# Substitutions in a minibinder against Luteibacter 3-dehydroquinate dehydratase

The target is 3-dehydroquinate dehydratase from Luteibacter. Its binding site comprises a β-strand, a neighbouring helix and the surrounding loops. All structures and binding outcomes described here are computed, not measured in a laboratory.

Target sequence: MSIMVITETAGSDADALALVTRARAAGQTLVWRVCDSVRAVTECVRSSRGEGAELVLLDMDVPEDGDAAGASLTDALGELPVPFIEIHDRDGEGSHPAMVTVVVPGDREAGVDMALSIALRYLAGHERMAA

Starting binder, 92 residues: NSKRKPPLIIRERAKGGDLNGTDFEFEFHIFDEDVDVDEVKRTLENNPDITKDETYDVLLDLLRRNPGLQLTVRLKIDEDGRPYLVYVITRR

Predicted complex (target, then binder):
């Protein structure tokens, strides 16, 4: 199965590789997508299931209220047929109806790491139920 | 939603000591009589040695059985500077 990470932060290649390696050790493919705009994030969300994603990790800042691009993202997330986990680095974030929201103040990398752990537990349990 | 029952807030701190066994506080905001959270509460209360992965398993099973629910996991720092996790279940 695969997990798509959609992030606005281009972190280091070594950090991304470590997460990909950890997911692979748990039997999951981690697809890493770095986006430079809310529109690019929305397109990744809309294509994620067709690309084989069973779960999406969303690592982005919340768009400002009244932003048309943000409204389009909200619509795309509402149409997403697989669960997603939101990651934030400060309190008061998390405006989307995610299955899980992870908040590690001041440490987005730790938040992504925690979200991946939760995603791996979810998919392990989901495979048992589907069997 | 104007007829929702008040949320049930459960705060429970497990003994852990470090980040891998990080103390955690479990907090439910529950409002729907059809959601059976009592089993989850009992499981968490009766297993003080439960691991973080096992805690995720219990909470994720609740979410799978109740698709309208959402989990928030928040890292907090107590008055002594010790980290702990807070788990909040709410309706999406």
């Amino acid at each position: 199965m695969s997990i798509m990470v959609i992030t606005e932060t281009a972190g280091s290649d070594a950090d991304a590789l470590a997460l990909v390696t950890r997911a692979r050790a748990a039997g999951q493919t981690l697809v890493w997508r770095v986006c430079d705009s809310v529109r690019a994030v929305t397109e990744c969300v809309r294509s994620s299931r067709g690309e084989g994603a069973e779960l999406v990790l969303l690592d982005m800042d919340v768009p400002e209220d009244g932003d048309a691009a943000g409204a389009s993202l909200t619509d795309a997330l509402g149409e997403l047929p697989v669960p997603f986990i939101e990651i934030h680095d400060r309190d008061g974030e998390g405006s989307h109806p995610a299955m899980v929201t992870v908040v590690v103040p001041g440490d987005r990398e730790a938040g992504v790491d925690m979200a991946l752990s939760i995603a791996l537990r979810y998919l392990a349990g989901h495979e048992r139920m589907a069997a | 939603n104007s007829k929702r029952k008040p949320p049930l807030i459960i705060r429970e701190r497990a003994k852990g000591g470090d980040l891998n066994g990080t103390d955690f506080e479990f907090e439910f905001h529950i409002f729907d009589e059809d959601v059976d959270v009592d089993e989850v509460k009992r499981t968490l209360e009766n297993n003080p040695d439960i691991t973080k992965d096992e805690t995720y398993d219990v909470l994720l099973d609740l979410l799978r059985r109740n698709p309208g629910l959402q989990l928030t996991v928040r890292l907090k720092i107590d008055e002594d500077g010790r980290p702990y996790l807070v788990y909040v279940i709410t309706r999406r």

Binder strand 3 pairs with the target strand through backbone hydrogen bonds from Leu71, Val73 and Leu75. On binder helix 2, Tyr56 and Leu60 lie against target Ile118 and Arg121, while Asp57 forms a salt bridge with that arginine. Each step modifies the template, meaning the best design so far.

## Step 1: L63A, R64P, L85I

Together, L63A, R64P and L85I read as a large loss in predicted affinity. In the template, binder Arg64 hydrogen-bonds to the backbone of target Tyr122, binder Leu85 meets target Met114, and binder Leu63 grazes target Met99 and Val100. The variant cannot be placed reliably. Proline may distort helix 2, although its effect is not isolated. The template stays.

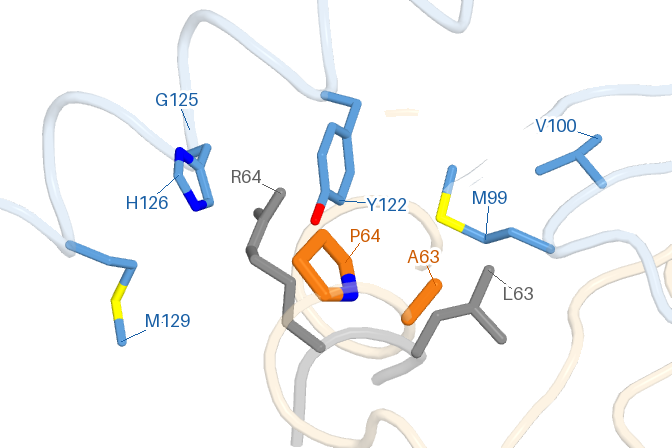
R64P and L63A overlaid on the earlier pose near target Met99, Val100 and Tyr122, with old side chains gray, new ones orange and target residues blue. Each close-up shows one of several predicted models, with close polar atoms joined by dashes; the description keeps to bonds found in a majority of the models.

## Step 2: L71V

Modelling L71V suggests better binding, and this variant becomes the template. The shorter strand 3 residue keeps its backbone bonds to target Met99 and Thr101 but no longer reaches Val100. Binder Tyr56 and Leu63 gain contact with target Ser117 and Met99 respectively, while binder Arg64 releases target Tyr122 and Gly125. Valine's preference for strands, or the repacking, may explain the gain.

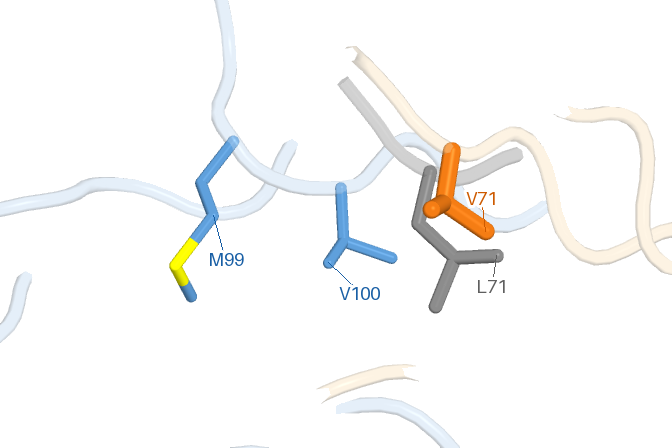
L71V beside target Met99 and Val100.

## Step 3: L60E, L75W, L85F

Following L60E, L75W and L85F, predicted binding is greatly reduced, and the template stays. Binder Glu60 retains target Tyr122 but loses the leucine's contacts with Ile118 and Arg121. Binder Trp75 and Phe85 keep their predecessors' partners. A charge in a hydrophobic patch is a plausible cause, although the bulky rings may contribute.

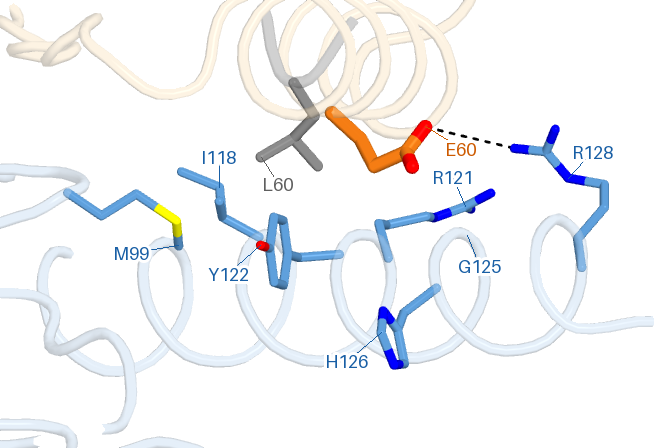
L60E with target Ile118, Arg121 and Tyr122.

## Step 4: R11I, D53E, V71L

The binder receives R11I, D53E and V71L. Predicted binding is essentially unchanged, and none is retained. Binder position 11, on strand 1, has no stable target contact in either form. Binder Glu53 rests against target Arg121 as aspartate does, and binder Leu71 regains target Val100. Other contacts shift in both directions, perhaps offsetting one another.

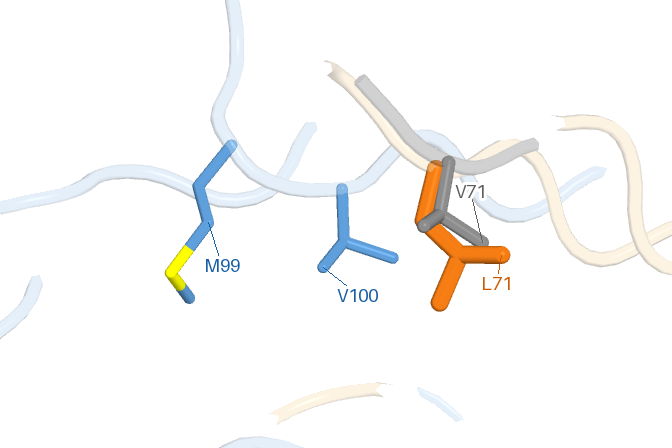
V71L beside target Met99 and Val100.

## Step 5: D57K, L60H, L63W

The model estimates that D57K, L60H and L63W sharply diminish binding, so they are discarded. All lie on helix 2, and the variant has no dependable placement. Lysine would put a positive charge beside target Arg121 in place of a salt bridge, histidine would add polarity near target Ile118, and tryptophan might crowd target Met99.

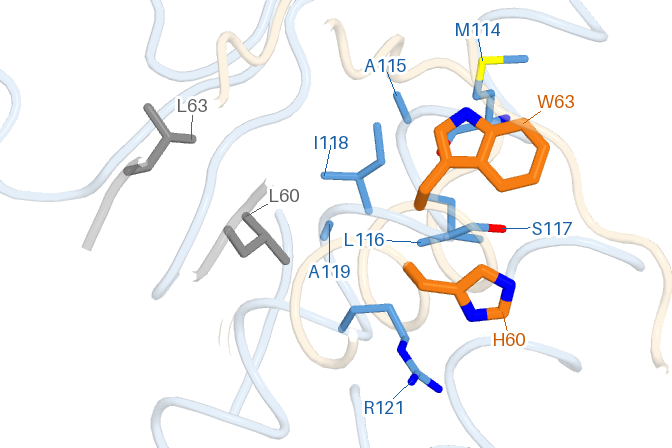
L60H and L63W overlaid on the earlier pose, with target Met114, Ile118 and Arg121.

## Step 6: Y56F, R64F, V71L

The combination of Y56F, R64F and V71L counts as a loss for predicted binding and is dropped. Without its hydroxyl, binder residue 56 keeps target Ile118 but exchanges Ser117 and Arg121 for Met114. Binder Phe64 settles against target Met129, and binder Leu71 against target Val100. These added hydrophobic contacts may fail to make up for the tyrosine.

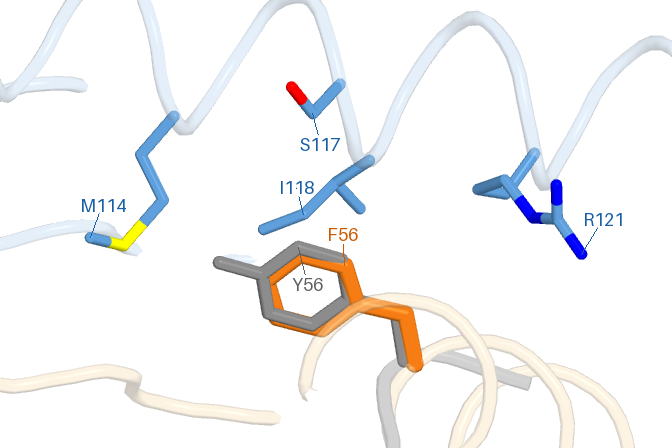
Y56F with target Met114, Ser117, Ile118 and Arg121.

## Step 7: V37F, Y56F, V71L

For V37F, Y56F and V71L, the computed result is a large loss in affinity, and the template stays. The binder docks differently, with residues 56 and 71 no longer holding the target. Binder position 37, on helix 1, makes no lasting target contact before or after, so any effect of its larger ring is presumably on the binder's own packing.

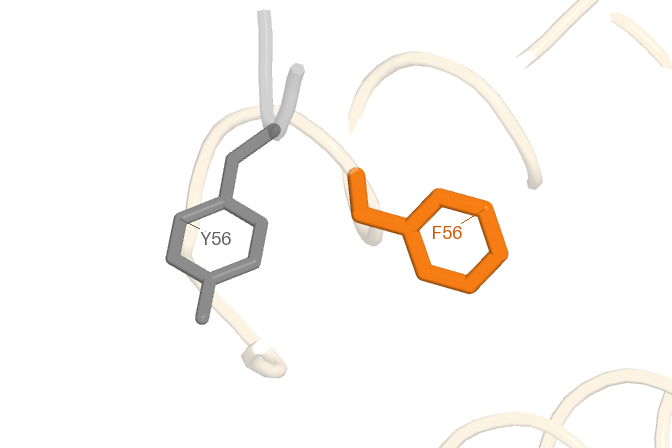
Y56F with the earlier binder overlaid on the new pose, where no target residue is near enough to draw.

## Step 8: D53E

Evaluating D53E suggests unchanged binding, so aspartate stays. This helix 2 residue still lies against target Arg121 and adds a backbone hydrogen bond to it, which brings no evident benefit.

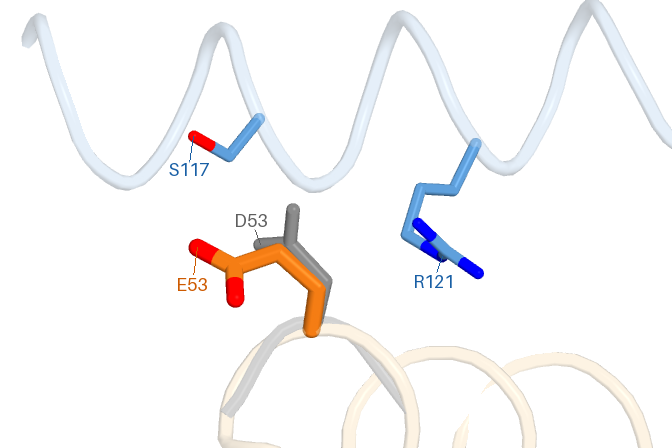
D53E with target Ser117 and Arg121.

## Step 9: L60V

Following L60V, modelled binding is about the same, and leucine stays. The smaller side chain loses target Ile118 but retains Arg121 and Tyr122. Binder Arg64 recovers its bond to the target Tyr122 backbone and contacts target Tyr122 and His126, which may compensate.

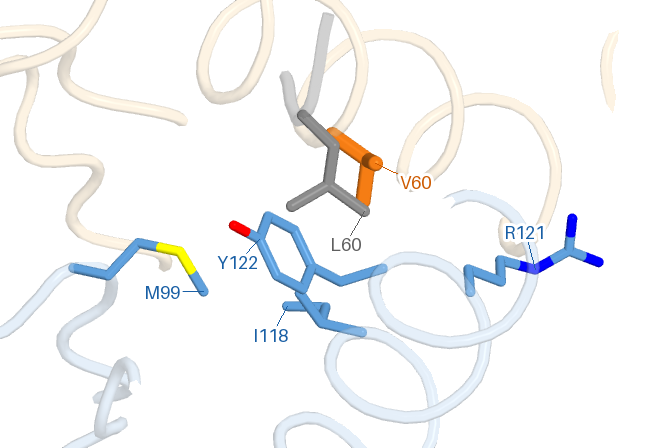
L60V with target Met99, Ile118, Arg121 and Tyr122.

## Step 10: R64K, T72I, V73M

R64K, T72I and V73M are introduced together. The predicted outcome is a decline in binding, and they are dropped. Binder residue 64 remains peripheral, and residue 72 still meets target Thr101. Binder Met73 preserves strand pairing and also reaches target Val102, Met114 and Ile118. The contacts do not explain the decline, though losing a strand-favoring valine may matter.

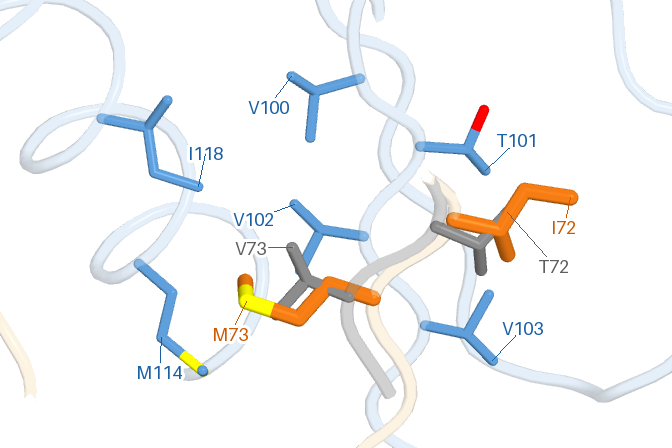
V73M and T72I with target Thr101, Val102, Met114 and Ile118.

## Step 11: S2P, P7A, V71L

The model estimates that S2P, P7A and V71L boost binding, and all three enter the template. Binder Leu71 regains target Val100, while binder Val73 and Arg74 gain target Met114 and Val103 respectively. Binder Leu63 and Arg92 lose their contacts with target Met99 and Pro97. Neither binder position 2, in a loop, nor position 7, on strand 1, steadily touches the target, so they may act through the binder's conformation.

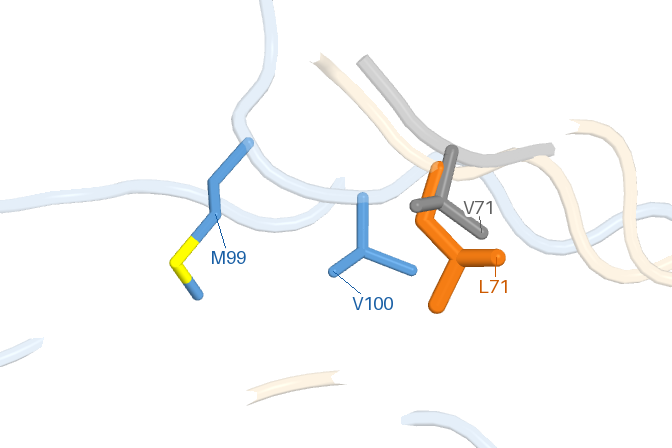
V71L with target Met99 and Val100.

## Step 12: D57F, L71H, L75I

D57F, L71H and L75I amount to a major setback for predicted binding and are discarded. No reliable complex emerges. Phenylalanine cannot form the salt bridge to target Arg121, histidine brings polarity beside target Val100, and isoleucine changes the shape facing target Val104. Any of these could contribute.

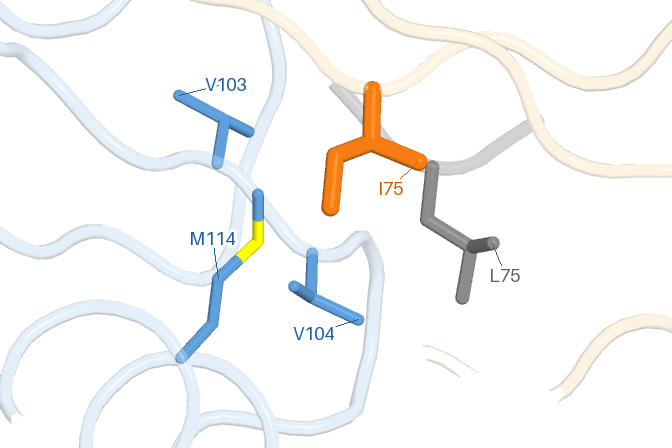
L75I with target Val103, Val104 and Met114.

## Step 13: D53E

On the current template, D53E reads as no real difference in predicted affinity and is not kept. Contact with target Arg121 persists, while binder Gln70 loses its bond to the backbone of target Ala98. Either acidic side chain appears acceptable.

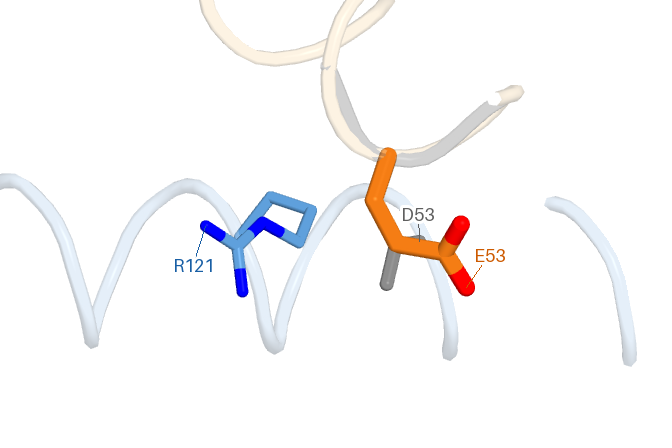
D53E beside target Arg121.

## Step 14: L75K

Modelling L75K suggests far poorer binding, so leucine stays. Lysine keeps the backbone pairing with target Val103 and contact with Val104. However, binder Tyr56 loses target Ser117 and Arg121, and binder Thr72 loses target Thr101, while binder Gln70 gains a bond to the target His96 backbone. A charge beside a hydrophobic valine is probably costly and may unsettle the wider interface.

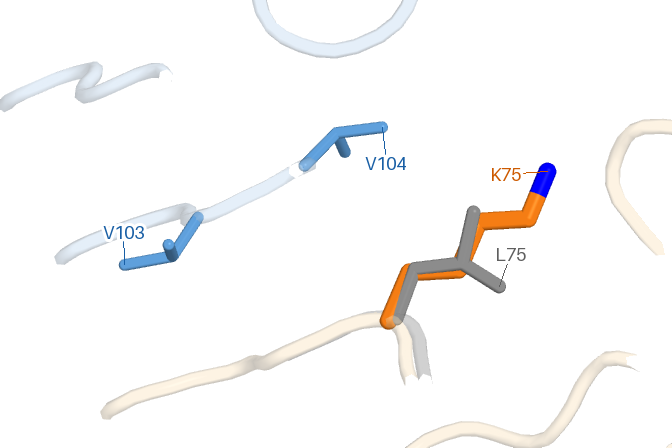
L75K with target Val103 and Val104.

## Step 15: R4M, D57N, L60Q

Following R4M, D57N and L60Q, expected binding falls steeply, and the template stays. Binder Asn57, being neutral, loses the salt bridge and only grazes target Arg121. Binder Gln60 bonds to the target Ile118 backbone but keeps only Tyr122 among the leucine's packing partners. Binder loop residue 4 has no stable target contact either way, making the helix substitutions the likelier causes.

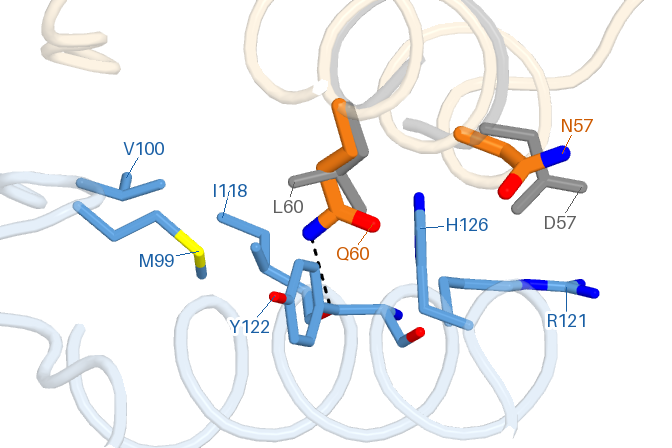
L60Q and D57N with target Ile118, Arg121 and Tyr122.

## Step 16: D57V, L60F, L75M

The binder receives D57V, L60F and L75M. The predicted outcome is a large decline in binding, and none is retained. Binder Phe60 and Met75 preserve the leucines' partners, whereas binder Val57 disengages from target Arg121. The missing salt bridge is the most visible explanation, although it is not tested alone.

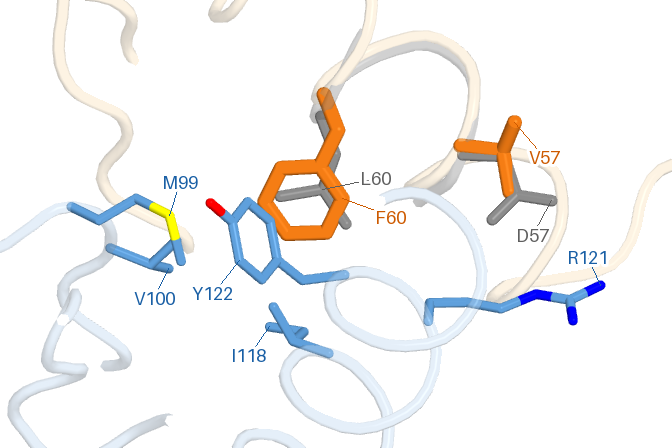
L60F and D57V with target Ile118, Arg121 and Tyr122.

## Final design: S2P, P7A

The best design comes from step 11 and is predicted to bind far better than the starting binder. With Leu71 restored, it differs from the start only by S2P and P7A, whose individual contributions remain unresolved.

Final sequence: NPKRKPALIIRERAKGGDLNGTDFEFEFHIFDEDVDVDEVKRTLENNPDITKDETYDVLLDLLRRNPGLQLTVRLKIDEDGRPYLVYVITRR

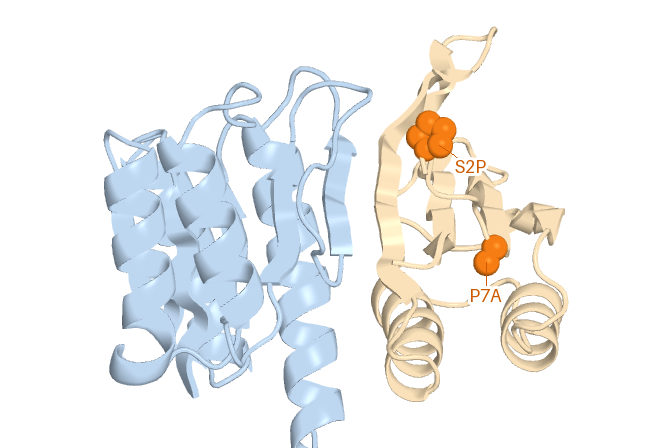
The final complex, with the target pale blue, the binder pale orange and side chains that differ from the start as orange spheres.

The predictions favor a binder that pairs strand positions 71, 73 and 75 with target Met99, Thr101 and Val103, using leucine or valine at 71, valine at 73 and leucine at 75. Against the target helix, they favor binder Tyr56, an aliphatic leucine or valine at 60, and Asp57 opposite target Arg121. Binder position 53 accepts either acid.

The clearest change to avoid is lysine at binder position 75. Losing Asp57, removing the Tyr56 hydroxyl and making position 60 polar also accompany weaker predicted binding, although each is tested only in combination. Additional contacts do not guarantee a predicted gain, and residues outside the interface can matter.